Client: My target is a glycosyl transferase family 28 C-terminal domain-containing protein from Thalassotalea: MNIFVTLGTTPFPELLAEVNKLQNQTADNFVIQSVSGDLTRFNESFSYTNDIQYWYQWADIIITHAGAGSTYNLLELNKKLVLVPNTFRKDKHQLELAKYIESKNYAVVCYQLIKLQQCITKVKDYSIKKYQKVQFSGIEDIKALFQI

The starting minibinder is: MNFPKVMGRFLLLAERLVELSAKDGNVSEEIKGHIRKFLADVSKSYEKAKASTDEFDEELAELVEYSSSQAYFLLMELGFSGEDINRILEKILQ

Predicted starting complex, target first:
Amino acid sequence: MNIFVTLGTTPFPELLAEVNKLQNQTADNFVIQSVSGDLTRFNESFSYTNDIQYWYQWADIIITHAGAGSTYNLLELNKKLVLVPNTFRKDKHQLELAKYIESKNYAVVCYQLIKLQQCITKVKDYSIKKYQKVQFSGIEDIKALFQI
Amino acid sequence: MNFPKVMGRFLLLAERLVELSAKDGNVSEEIKGHIRKFLADVSKSYEKAKASTDEFDEELAELVEYSSSQAYFLLMELGFSGEDINRILEKILQ
Repeated sequence: MNIFVTLGTTPFPELLAEVNKLQNQTADNFVIQSVSGDLTRFNESFSYTNDIQYWYQWADIIITHAGAGSTYNLLELNKKLVLVPNTFRKDKHQLELAKYIESKNYAVVCYQLIKLQQCITKVKDYSIKKYQKVQFSGIEDIKALFQI
Repeated sequence: MNFPKVMGRFLLLAERLVELSAKDGNVSEEIKGHIRKFLADVSKSYEKAKASTDEFDEELAELVEYSSSQAYFLLMELGFSGEDINRILEKILQ
């Protein structure tokens, strides 16, 4: 399977270390996007691309941290998503977001890095709920409020 | 960062969301609950920030990060595009 790991600009060396182990132990094709960390050990990696949509389409499974911006952009793709909340930082918001997304059945959440392979296997067979936006009538009012 | 102004803009967003969602039949009680929690949290953070002159206060910076994440989550639940959310947050964080 094609697995895209995308971390944006957020450092997450603990996740990169686990992904490196898995690429050496499995037949899955890993591609890693990260601005930070040592990427030289991965078969395919990059810091930046002009065509992130290509990699979203290439991927059967997307793995990312549970930052709010990146998570919701990926949920709109309705692809098989594994969230890995970064608990090695003091930012508790990733864990809270990940728990909420899991409760809605939008993604599989990996709470312990040693279990990352199990989470990948789970998301392959898991029937995730399609993320659906609410039809909020106030969208244009809020946009006007901030002049966007 | 000018914490009183930034938190004031989060408060403005929260207050307007409460007002607009109250009359919207497409917004569930669960989501209305999230909006009310956002208002309560931001109001508390604003009270901490309103008299601050320390633009490098780490506690206030953490409150801004928390409010930004909470706002992002809530606006996505309400159906805003990621692009519009980024623009809104950019305006708030100026």

Where does it sit?

Consultant: Binder helices 1 and 4 cover the target's hydrophobic Phe136, Ile142, Leu145 and Phe146. Helix 3 lies against target Tyr72, His93 and Tyr100, while Glu30 in helix 2 pairs with target Lys104. All structures and outcomes here are computed predictions, with no binding measurements behind them.

Client: What happens with binder Arg9 to Pro, Leu17 to Val and Lys91 to Glu?

Consultant: The mutant is predicted to be neutral, so the parent sequence, meaning the best design so far, stays. In helix 1, position 9 still only grazes target Phe146, and Val17 keeps target Ile142 but loses Phe136. In helix 4, Glu91 keeps target Phe146 but loses Ile148.

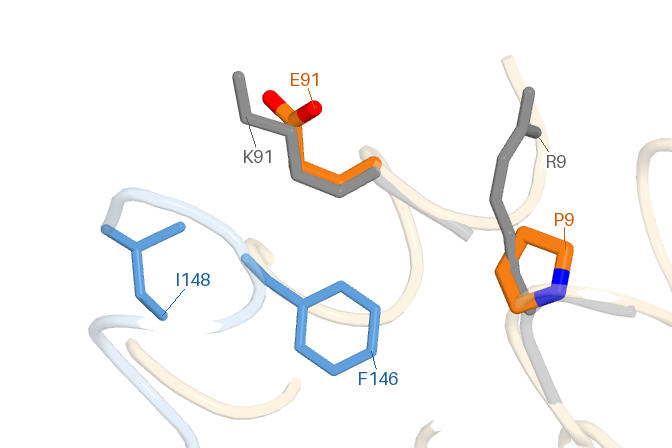
Lys91 to Glu and Arg9 to Pro near target Phe146 and Ile148, with the old binder overlaid on the new pose, old side chains gray, new ones orange and target residues blue. Only one of the repeated predictions is pictured each time, with dashes for its possible hydrogen bonds; a bond that most other predictions lack is treated as absent in the text.

Client: And Ala71 to Ser, in helix 3?

Consultant: It scores level with the parent sequence and is not kept. Neither side chain steadily contacts the target, and binder Leu20 loses target Gly138 at no apparent cost.

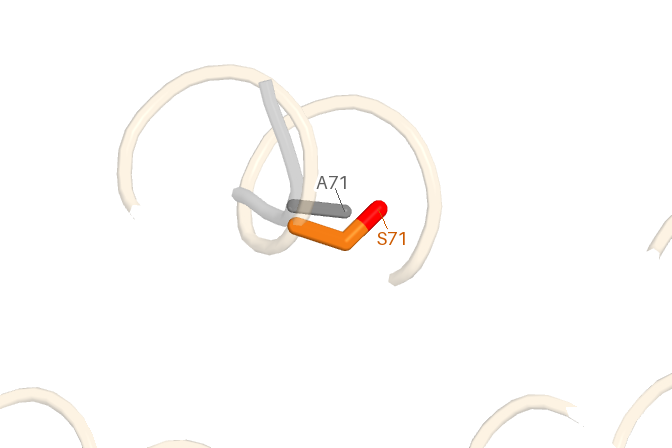
Ala71 to Ser, with no target residue close enough to draw.

Client: What about His34 to Tyr, Ala51 to Lys and Ala71 to Ser together?

Consultant: The modelled interface improves, and all three carry forward. In helix 2, His34 only brushes target Tyr100, whereas the larger tyrosine ring packs against it. Positions 51 and 71 stay off the interface. Binder Glu77 gains a hydrogen bond and packing with target Tyr72, while contacts with target Gln135 and Gly138 lapse. The aromatic pairing may help, but no single edit can take the credit.

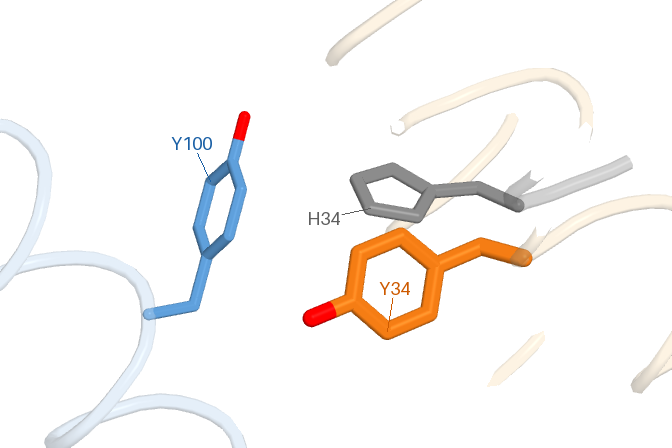
His34 to Tyr beside target Tyr100.

Client: How does Asp41 to Asn fare?

Consultant: It is predicted to be beneficial and joins the parent sequence. It removes a negative charge from helix 2, though neither residue has a steady target contact. Binder Met76 newly meets target Glu76, but the cause of the gain is unclear.

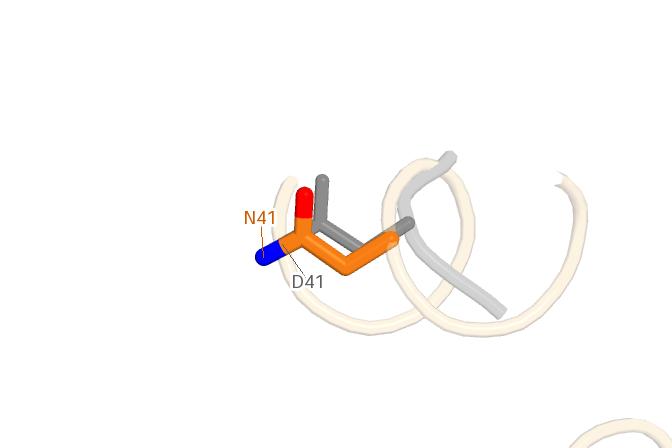
Asp41 to Asn, with no target residue in drawing range.

Client: Suppose Glu30 goes to Arg and Lys91 to Ala?

Consultant: The pair is predicted to impair binding severely and is dropped. Glu30's salt bridge with target Lys104 gives way to two neighboring positive charges. Ala91 retains target Phe146 but loses Ile148, and binder Tyr66 loses its hydrogen bond to target Glu96. Repulsion is a plausible cause, since the earlier Glu91 mutant tolerates losing Ile148, but these edits are not separated.

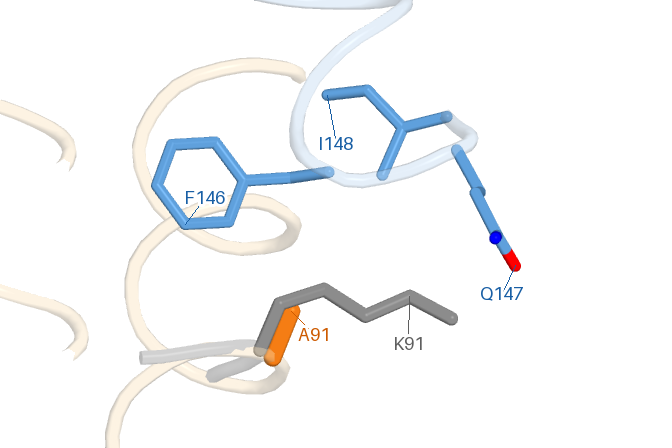
Lys91 to Ala with target Phe146, Gln147 and Ile148.

Client: What does Leu17 to Ala do?

Consultant: It scores far below the parent sequence, which stands. Leucine rests against target Phe136 and Ile142, while alanine scarcely reaches Ile142. The tolerated valine mutant still packs against Ile142, suggesting that this position needs more hydrophobic bulk than a methyl group.

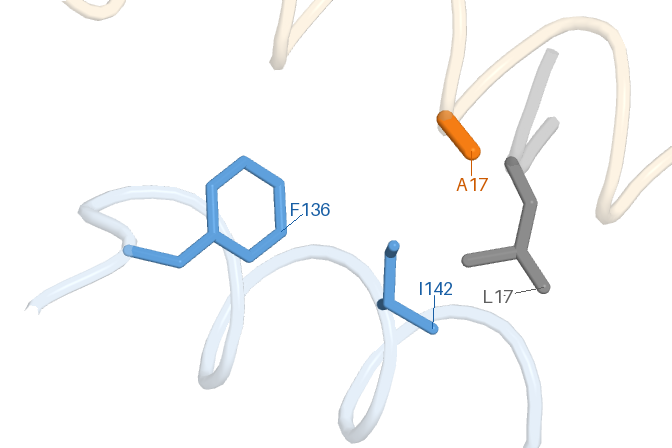
Leu17 to Ala facing target Phe136 and Ile142.

Client: And Leu13 to Lys, a helical turn away?

Consultant: That is predicted to be neutral and is not adopted. Lysine gives up target Ile142 but keeps Phe146, perhaps because its long carbon stem partly substitutes for leucine. Binder Ile31 also picks up target Tyr100.

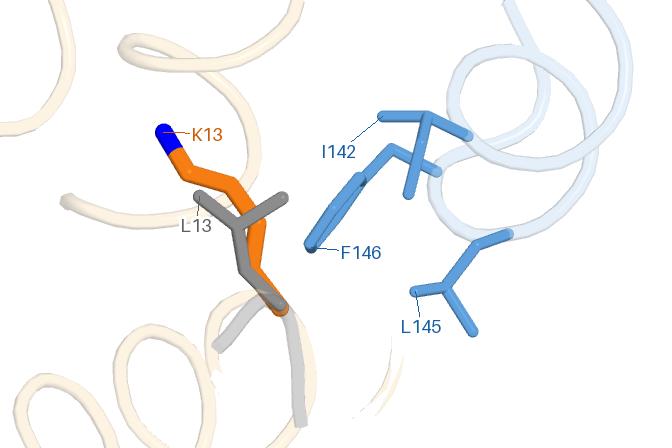
Leu13 to Lys among target Ile142, Leu145 and Phe146.

Client: What about Arg16 to Lys with Glu77 to Asp?

Consultant: The modelled interface deteriorates sharply, so neither is kept. In helix 1, Lys16 adds target Ile142 to the existing Leu145 contact. In helix 3, Asp77 keeps hydrogen bonds to target Tyr72 and Tyr100 and gains a salt bridge with Lys104, but stops packing against that Tyr72. Binder Ser69 also loses target His93. The shorter acid may fit less well, though either edit could be responsible.

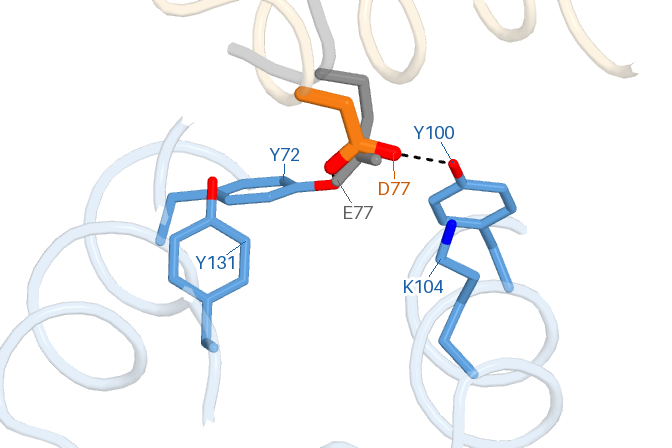
Glu77 to Asp with target Tyr72, Tyr100, Lys104 and Tyr131.

Client: How about Ala61 to Asn?

Consultant: This edit is predicted to improve binding and carries forward. The helix 3 position becomes more polar but has no lasting target contact either way, so contacts do not explain the gain.

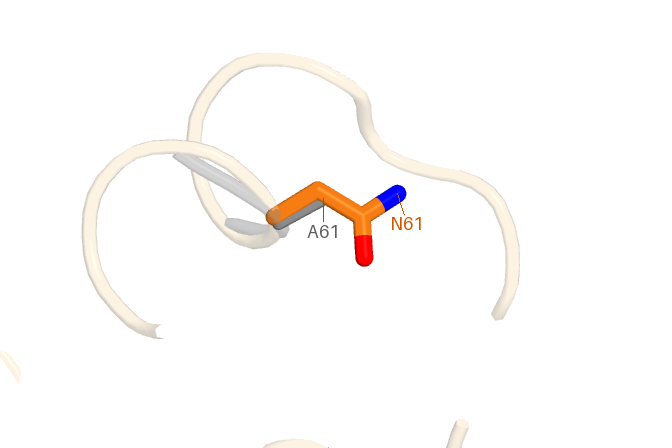
Ala61 to Asn, with no target residue near enough to show.

Client: What follows from Leu13 to Phe, Glu30 to Arg and Tyr66 to Asn?

Consultant: The combination is predicted to be strongly deleterious and is discarded. Phe13 preserves leucine's contacts. Arg30 lies against target Tyr100 but again trades the Lys104 salt bridge for like charges. In helix 3, Asn66 keeps target His93 while losing tyrosine's packing and hydrogen bond with Glu96. Binder Tyr34 and Glu77 also let go of target Tyr100 and Tyr72, respectively. Positions 30 and 66 are both reasonable suspects.

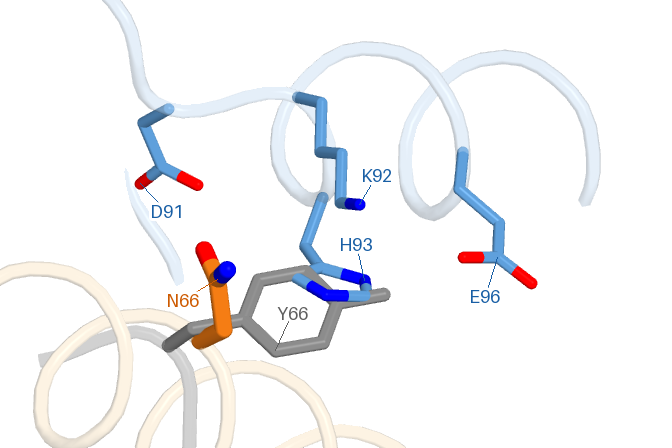
Tyr66 to Asn near target Asp91, Lys92, His93 and Glu96.

Client: And Phe38 to Met, in helix 2?

Consultant: The mutant scores about the same, leaving the parent sequence unchanged. Neither hydrophobic side chain engages the target steadily, and a new hydrogen bond from binder Ser69 to target His93 brings no evident advantage.

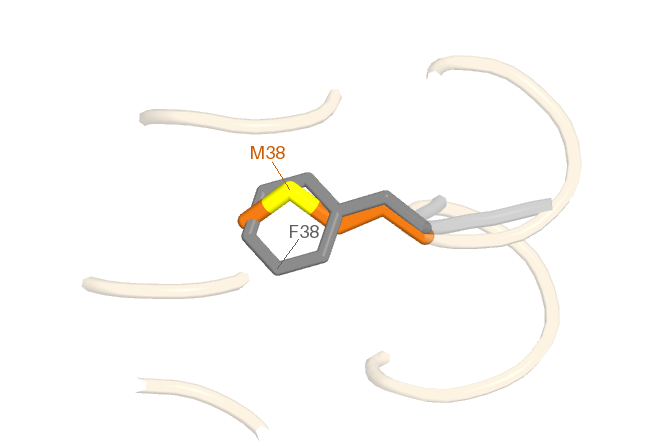
Phe38 to Met, with no target residue close enough to appear.

Client: What about Val42 to Ala plus Ile85 to Val?

Consultant: This mutant scores above the parent sequence and replaces it. The edits trim hydrophobic side chains in helices 2 and 4, with no steady target contact before or after. The binder's own packing might adjust, but that is conjecture.

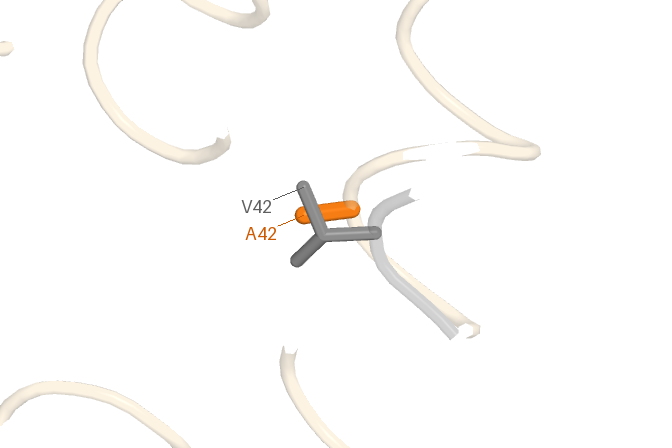
Val42 to Ala, with no target residue within drawing distance.

Client: What does Tyr66 to Glu do alone?

Consultant: It is predicted to impair binding, so tyrosine stays. Tyr66 lies against target Lys92, His93 and Glu96 and hydrogen-bonds to Glu96, whereas glutamate retains only His93. Losing the broad ring and its hydroxyl donor probably matters, and an acid may be unwelcome near Glu96.

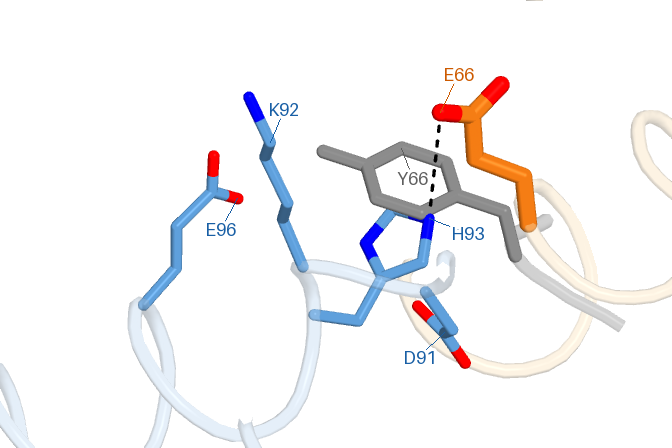
Tyr66 to Glu beside target Asp91, Lys92, His93 and Glu96.

Client: And reverting Tyr34 to His?

Consultant: The reversal is predicted to be neutral, and Tyr34 remains. Packing against target Tyr100 fades to a light touch, while binder Glu62 gains a salt bridge with target Lys90. Either that compensates, or the aromatic contact matters little in this background.

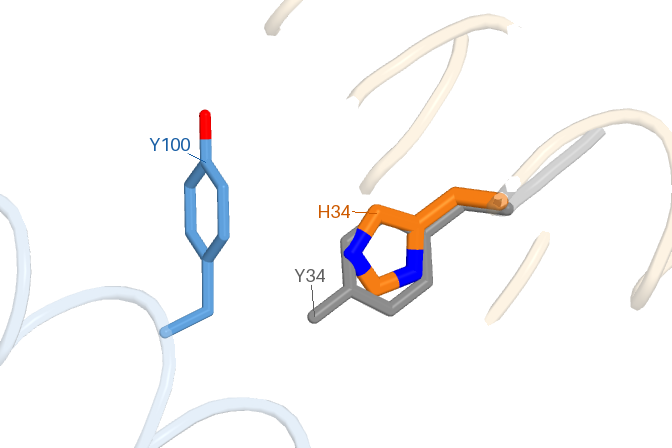
Tyr34 to His next to target Tyr100.

Client: What about Arg16 to Leu, Tyr66 to Thr and Phe73 to Ile?

Consultant: The modelled interface deteriorates greatly, and none is retained. Leu16 keeps target Leu145 and adds Ile142, but Thr66 loses tyrosine's contacts except for a glancing one with target His93. In helix 3, Ile73 holds target Leu97 and Tyr100 but loses Tyr72 and His93. Binder Glu30 and Ile31 also slip off target Tyr100. Removing both rings plausibly outweighs new contacts elsewhere, although the edits' shares are unknown.

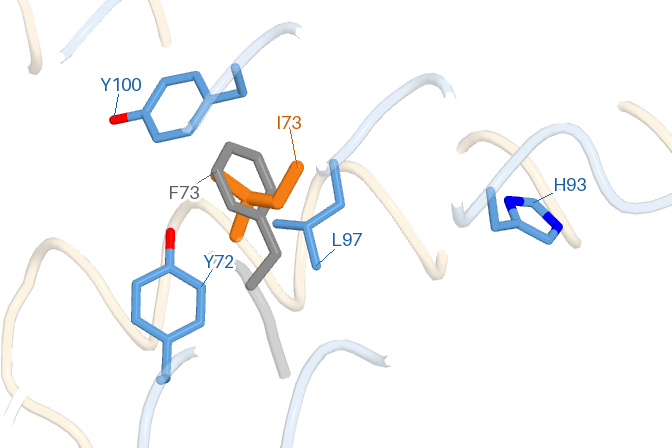
Phe73 to Ile among target Tyr72, His93, Leu97 and Tyr100.

Client: Which design is best overall?

Consultant: The one combining His34 to Tyr, Asp41 to Asn, Val42 to Ala, Ala51 to Lys, Ala61 to Asn, Ala71 to Ser and Ile85 to Val: MNFPKVMGRFLLLAERLVELSAKDGNVSEEIKGYIRKFLANASKSYEKAKKSTDEFDEELNELVEYSSSQSYFLLMELGFSGEDVNRILEKILQ

It scores far above the start, with a confidently predicted interface. Of its edited residues, only Tyr34 steadily contacts the target.

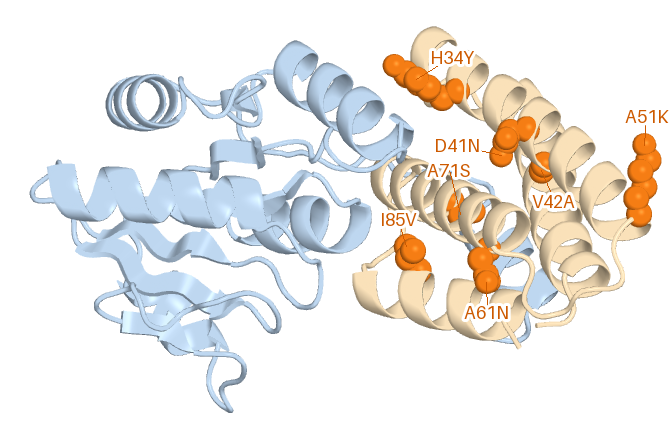
The whole final complex, with the target pale blue, the binder pale orange and side chains that differ from the start as orange spheres.

Client: So what does this target want from a binder?

Consultant: The predictions favor hydrophobic cover for target Phe136, Ile142 and Phe146, supplied by binder Leu17, Leu20, Phe80 and Ile88, with some freedom at position 13. They also favor tyrosine at binder position 66, reaching target His93 and Glu96. Less certainly, because the evidence comes from combined edits, they favor Glu30 opposite target Lys104, and Phe73 and Glu77 against target Tyr72 and Tyr100.

They argue against alanine at binder position 17, glutamate at 66 and probably a positive charge at 30. With the main contacts preserved, they leave room for gains from edits away from the interface.